# Mutating a minibinder against an AraC family regulator

The target is an AraC family transcriptional regulator from Desulfosporosinus, possibly a single domain of it.

Target sequence: MQVFRDNHSEYTFLLGKEQFSNELICLGDQLGKILNCIKYELRNHCWFVFDVFGSSYTPMNFLFPQDQAGICLINTTEELIEKVKKVIQFERGVFIAFPINKEVLWKKNLLPQTEALEGLQHPESEIEIRAFDYSYFEVYTPRNALSKVLKSCFKFPE

Starting binder: RKRRRRIRLRGLQLPEPIYFSGRDGVEIIFLPDGRVEVDADFDDEDRRRFLALLRAFLLQLARQ

Structure prediction before any mutation:
């Protein structure tokens, strides 16, 4: 099996029971493992978070507060790692990274959704992670370096 | 508008509250003393999600 691409993404990964050796998927600590894997490559990046639902030890809207436009910005990968530790299990969620200080424009009627078509929902993002329906994480990235790091942390079928 | 329902889960003791936020505006709070507060109508899909959450939660407790 090979990594699939679309018009906006060079690399696609599916992380599920095989990658985490666990019957439960979309756990907060599993997203933490993905983020720890890539944190060096994304050490100068901020994160936009959308469409998060699930269970947590702190109210989800305190962990991922939205401004009046529906935008949740987390300033660093390390901050996001700390927040996902407080999530028990995601039902849904979209996590998108950009270089720090990059001007990012979102269309209010087209905010990222967990069940959107495969591929990056913002063409300038460096990575998009979706937590899907208690079942798996989807990861999309245009960057070869991130693809290599992900393959070093997790075993994917060929 | 009915904002809150309360249910008690017998024998459940939690070290801290657990919050569930569902996509249809469903919010559920599991309190340390076993009370459960539900903000929304509880239809069949919400019931399935609640049972999935409970199963995952019980598996985590059994791990301890």
């Amino acid at each position: 099996m090979q990594v699939f691409r679309d018009n906006h993404s060079e690399y696609t990964f599916l992380l599920g029971k095989e990658q985490f050796s666990n019957e439960l998927i979309c756990l907060g600590d599993q997203l933490g493992k993905i983020l720890n894997c890539i944190k060096y490559e994304l050490r100068n990046h901020c994160w936009f978070v959308f469409d998060v639902f699930g269970s947590s030890y702190t109210p989800m809207n305190f962990l991922f507060p939205q401004d009046q436009a529906g935008i949740c910005l987390i300033n660093t990968t390390e901050e996001l790692i700390e927040k996902v530790k407080k999530v028990i299990q995601f039902e849904r969620g979209v996590f998108i990274a950009f270089p720090i200080n990059k001007e990012v424009l979102w269309k209010k009627n087209l905010l990222p959704q967990t069940e959107a078509l495969e591929g990056l929902q913002h063409p300038e993002s460096e990575i998009e992670i979706r937590a899907f329906d208690y079942s798996y994480f989807e990861v999309y990235t245009p960057r070869n370096a991130l693809s290599k790091v992900l393959k070093s942390c997790f075993k994917f079928p060929e | 508008r009915k904002r809150r329902r309360r249910i008690r889960l017998r024998g459940l003791q939690l070290p801290e509250p657990i919050y569930f936020s569902g996509r249809d505006g469903v919010e559920i709070i599991f309190l340390p003393d076993g009370r459960v507060e539900v903000d929304a109508d509880f239809d069949d899909e919400d019931r399935r999600r609640f049972l999935a959450l409970l199963r995952a939660f019980l598996l985590q407790l059994a791990r301890q």

All structures and outcomes here are computed predictions, untested by experiment.

## Mutant 1

The starting binder has no reliable pose, so its contacts are unknown. What happens with Y19F and F20E in its second strand, G22D in a loop and L53Q in its helix?

Prediction: The combination is predicted to be harmful, and the start remains the parent sequence. No dependable pose emerges to explain why.

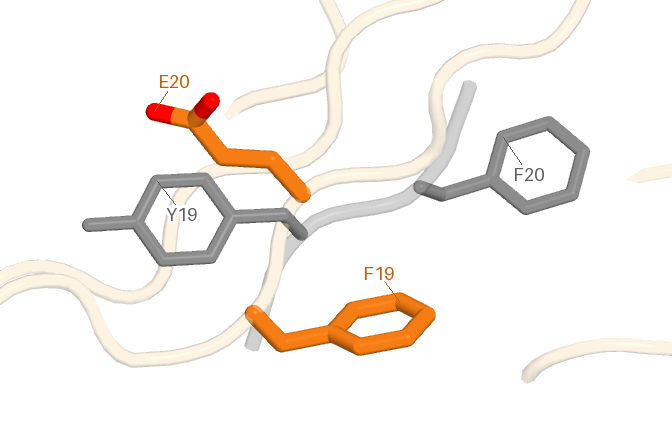
Binder mutations Y19F and F20E, with no target residue near enough to draw; close-ups show old side chains gray, new ones orange and target residues blue. Throughout, dashed lines are the polar contacts of just the one model drawn; some don't hold up in repeat predictions, and the text doesn't count them.

## Mutant 2

With contacts still unknown, what do I18V and F20R do in the binder's second strand?

Prediction: Predicted affinity falls, and the parent sequence stays. Placement remains too uncertain to suggest a cause.

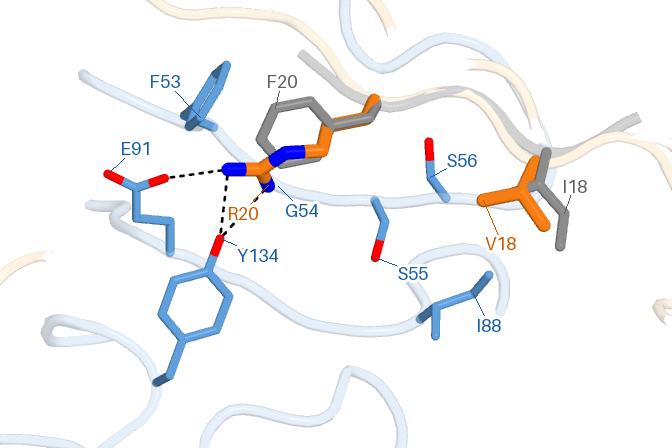
F20R and I18V with target F53, G54, S55 and I88.

## Mutant 3

How does the same unplaced binder respond to R23F in a loop and L59V in the helix?

Prediction: Predicted affinity rises sharply, and this becomes the parent sequence. Binder F23 nestles against target F50, D51, V52, F64, Q66 and C72, while binder V59 meets target L24. An aromatic ring plausibly suits this partly hydrophobic site better than charged arginine, though neither mutation is tested alone.

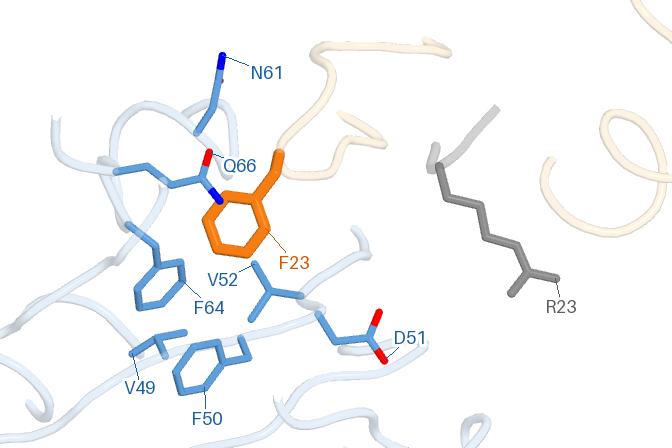
R23F with target F50, D51, V52, F64 and Q66.

## Mutant 4

Binder P17 grazes target S56 and Y57, I18 rests on target Y57 and I88, and A52 on target Y134. Binder S21 hydrogen-bonds with the backbone of target G54 and M60. What follows from P17G, I18V, S21D and A52L?

Prediction: The set is predicted to be very harmful and is dropped. No reliable pose survives. Aspartate may fit poorly against the target backbone, or leucine may crowd target Y134, but the effects cannot be separated.

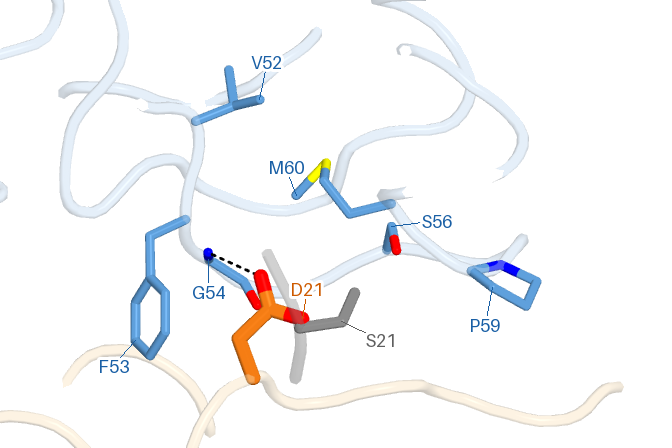
S21D with target G54, P59 and M60.

## Mutant 5

Binder F20 lies over target F53, G54 and S55, while helix residue A56 brushes target I88 and Q89. What do F20S and A56N do?

Prediction: Predicted affinity falls steeply, so the parent sequence stays. The pose becomes uncertain, perhaps because serine gives up hydrophobic cover or asparagine is awkward beside target I88.

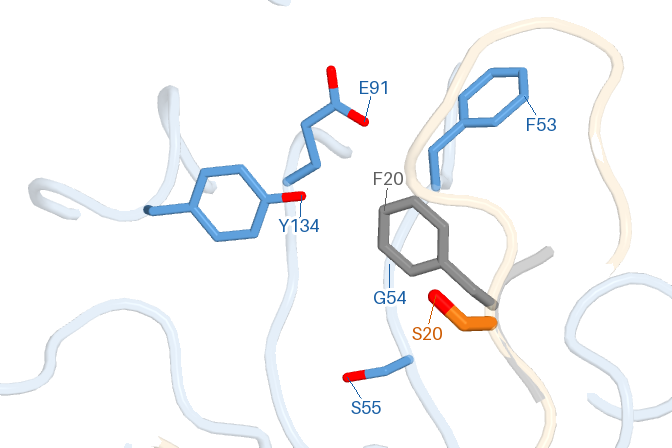
F20S with target F53, G54 and S55.

## Mutant 6

Neither F30 in the binder's third strand nor Q60 in its helix steadily touches the target. What comes of F30V and Q60E?

Prediction: The pair is predicted to be helpful and is carried forward. Binder V30 stays out of contact, but E60 lies against target L24. Binder Q64 gains a hydrogen bond to target N22, while binder F20 leaves target G54. The helix end may be better seated.

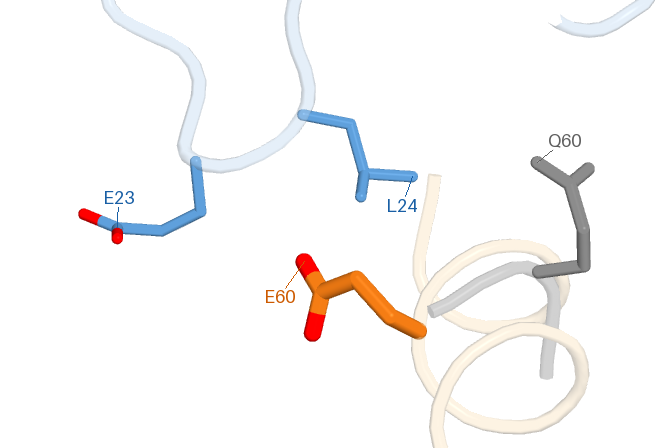
Q60E with target E23 and L24.

## Mutant 7

Binder loop residue G22 skims target V52, F53, M60 and N61, and helix residue F57 presses on target S55 and Q89. How do G22A and F57L fare?

Prediction: A large fall in predicted affinity leaves the parent sequence in place. The binder loses its defined position. The loop may need glycine's small size and flexibility, or leucine may fill too little space.

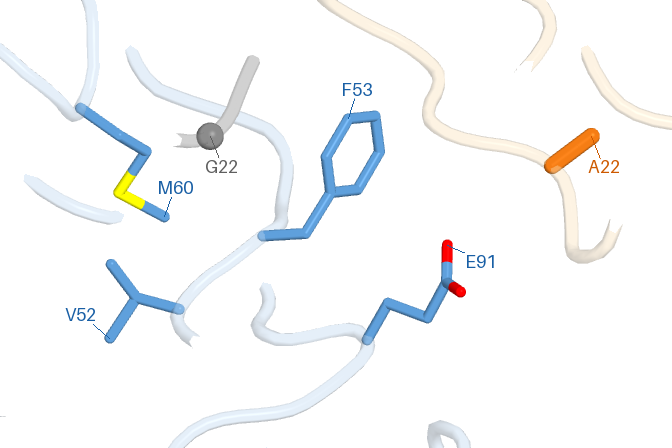
G22A with target V52, F53 and M60.

## Mutant 8

Binder P17 lightly touches target S56 and Y57. Binder Y19 pairs its backbone with target S56 and covers target Y57, T58 and P59. What is the effect of P17G and Y19S?

Prediction: They are predicted to be strongly harmful and are discarded. No trustworthy pose remains. Serine could keep the backbone bond, so lost side-chain packing or a floppier loop is the likelier cause.

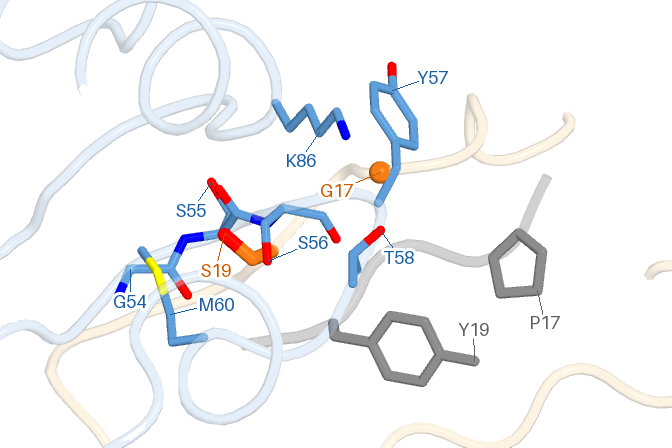
Y19S and P17G with target S56, Y57 and T58.

## Mutant 9

Binder V26 contacts target P59, and binder F57 contacts target S55 and Q89. Binder helix residues F50 and L53 have no steady partner. What happens with V26P, F50M, L53H and F57W?

Prediction: Predicted affinity rises greatly, and all four mutations enter the parent sequence. Binder P26 keeps target P59, M50 reaches target F53 and E91, H53 meets target Y134, and W57 lies against target L24, Y57 and I88. Binder R49 gains a salt bridge with target D133.

Binder Y19, L61 and Q64 lose target T58, I88 and N22, respectively. Broader packing along the helix probably outweighs these losses, though no single mutation can be credited.

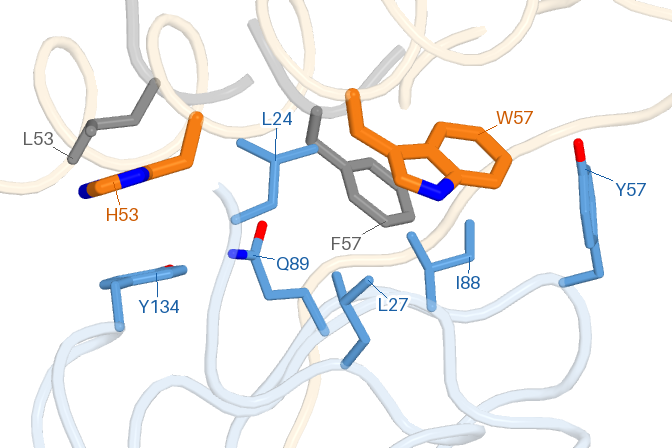
F57W and L53H with target L24, Y57, I88 and Y134.

## Mutant 10

Binder F20 sits on target F53 and S55, whereas helix residue E45 has no lasting contact. What do F20L and E45A change?

Prediction: The pair is predicted to be harmless but no help, and is not kept. Binder L20 retains both partners, A45 has none, and M50 also reaches target Y134. Leucine seems an adequate hydrophobic substitute here.

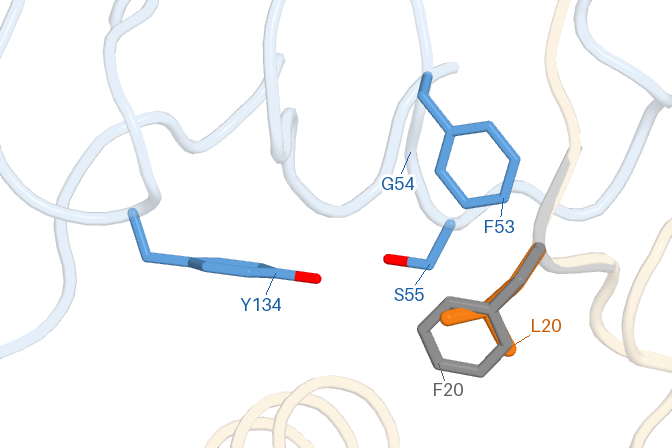
F20L with target F53, G54 and S55.

## Mutant 11

Binder strand residue E27 leans on target F53, while L61 now lacks a steady partner. How do E27V and L61E fare?

Prediction: Predicted affinity holds level, and the parent sequence stays. Binder V27 still touches target F53, suggesting that charge is unnecessary there, and E61 makes no stable contact. Target E91 gains a salt bridge with binder R49 but loses binder M50.

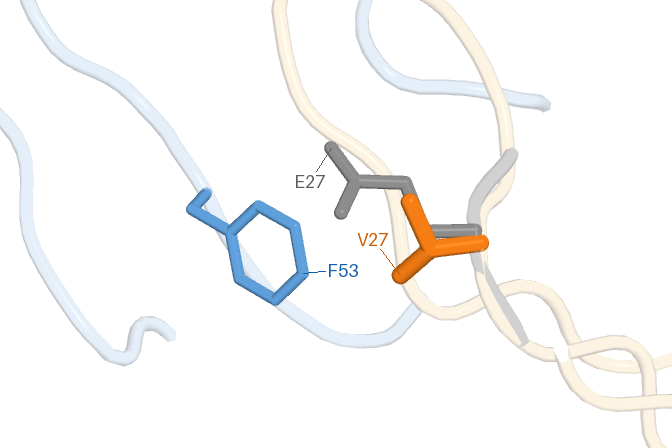
E27V with target F53.

## Mutant 12

Binder loop residue D43, like L61, has no regular target contact. What results from D43S with L61E?

Prediction: Both together are predicted to be harmless, without earning a place. Neither new side chain engages the target, which probably explains the tolerance. The salt bridge from binder R49 to target E91 reappears without clear benefit.

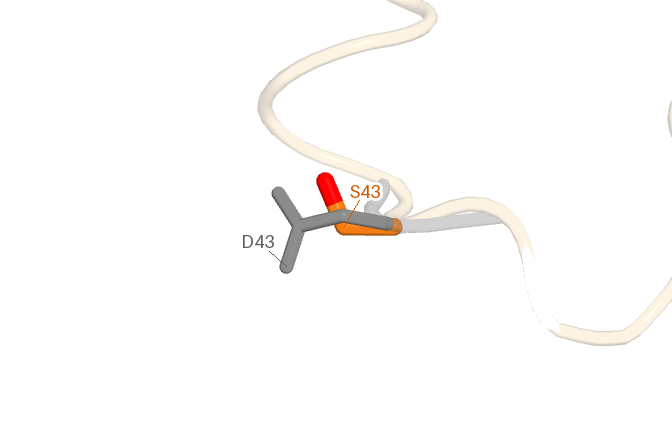
D43S, with no target residue near enough to draw.

## Mutant 13

Binder loop residue Q13 has no steady partner, and F20 covers target F53 and S55. What about Q13R with F20L?

Prediction: Predicted affinity falls, and the mutant is set aside. Binder R13 stays out of contact, L20 keeps its partners, and Y19 regains target T58, so contacts do not explain the fall. Since F20L is tolerated in mutant 10, suspicion leans toward Q13R.

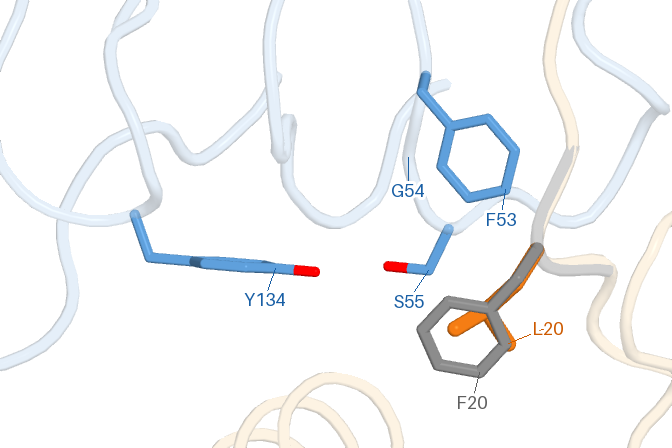
F20L with target F53, S55 and Y134.

## Mutant 14

Binder E16 rests against target Y57, and I18 against target Y57 and I88. What do E16R and I18V do?

Prediction: This pair is predicted to be very harmful, and the parent sequence stays. Both positions keep their partners, and only binder M50's contact with target E91 disappears, which hardly explains so large a drop. Charge reversal or valine's smaller bulk may matter. Every mutant containing I18V does worse, but it never appears alone.

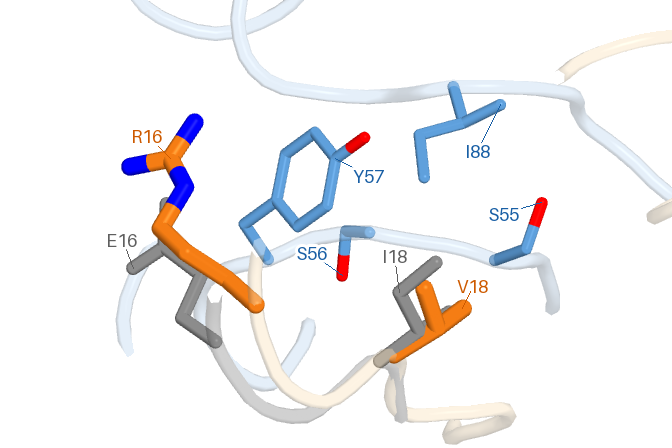
I18V and E16R with target S56, Y57 and I88.

## Mutant 15

Binder Y19 pairs with target S56 and covers target Y57 and P59. Binder P26, E27 and H53 touch target P59, F53 and Y134, respectively. What follows from Y19T, P26L, E27V and H53T?

Prediction: Predicted affinity plunges, and the mutations are dropped. The pose is no longer dependable. E27V is tolerated in mutant 11, so losing the rings at the other positions is the likelier cause.

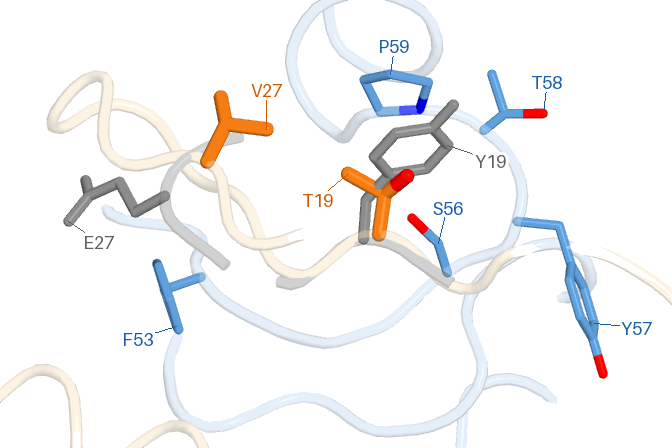
Y19T and E27V with target F53, Y57 and P59.

## Mutant 16

Binder Y19 again starts against target S56, Y57 and P59, while loop residue G25 just reaches target N61. How do Y19R and G25L fare?

Prediction: They are predicted to be harmful and are not kept. Binder R19 retains the backbone bond and target P59 but loses target Y57, and L25 has no steady partner. Binder S21, F23 and E27 lose packing against target M60, C72 and F53, respectively, suggesting that the loop shifts.

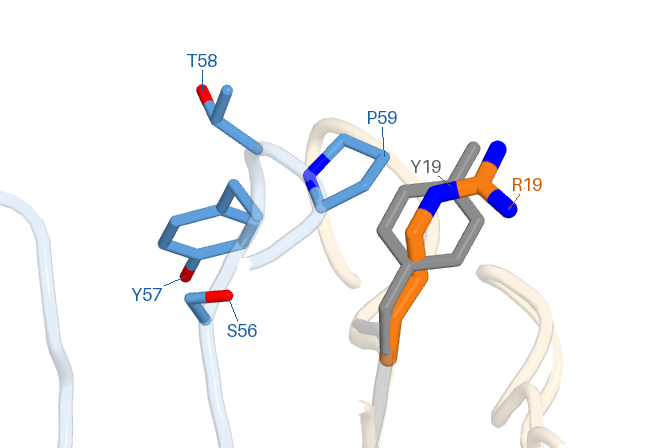
Y19R with target S56, Y57 and P59.

## Mutant 17

Neither R3 near the binder's N-terminus nor L31 in its third strand holds a target contact. What do R3P and L31Q do?

Prediction: Predicted affinity is essentially unchanged, and the parent sequence stays. Neither replacement engages the target, which likely explains the indifference.

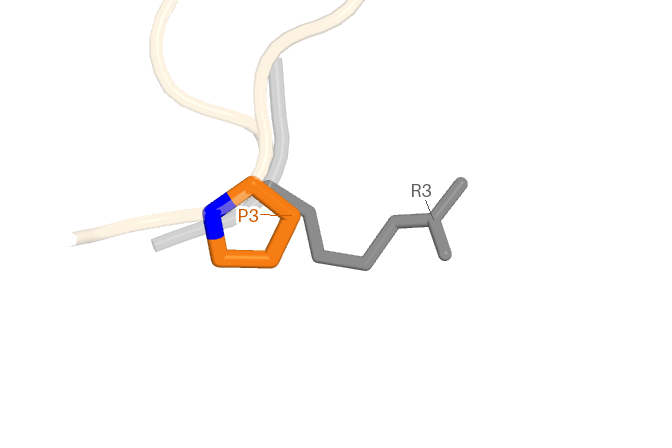
R3P, with no target residue near enough to draw.

## What the predictions favor

The best design is mutant 9, which carries R23F, V26P, F30V, F50M, L53H, F57W, L59V and Q60E. It has a confidently modelled interface and far higher predicted affinity than the start.

Final binder: RKRRRRIRLRGLQLPEPIYFSGFDGPEIIVLPDGRVEVDADFDDEDRRRMLAHLRAWLVELARQ

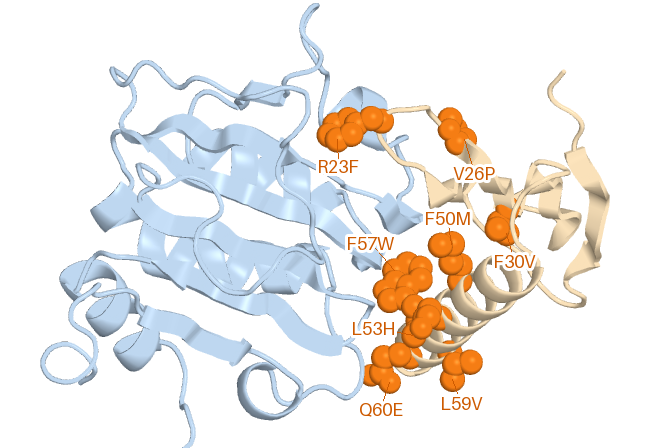
The final complex, with the target pale blue, the binder pale orange and side chains that differ from the start as orange spheres.

The predictions favor a binder strand whose backbone pairs, through Y19 and S21, with target S56 and G54. Around it, they favor isoleucine at binder 18 against target Y57 and I88, tyrosine at 19 over target Y57 and P59, and phenylalanine or leucine at 20 on target F53. In the following loop, binder F23 supplies an aromatic anchor among target V49, F50, V52, F64 and C72.

On the binder helix, the favored set is R49 beside target D133, flexible M50 on target F53, the H53 ring on target Y134, bulky W57 against target L24, Y57 and I88, and E60 on target L24.

Because mutations always come in groups, the cautions are inferences. The predictions argue against shrinking binder I18 or Y19, making position 20 polar, charging S21, reversing the charge of E16, or replacing P17, G22 or G25. Binder positions 3, 31, 43, 45 and 61 tolerate the changes tried but show no gain.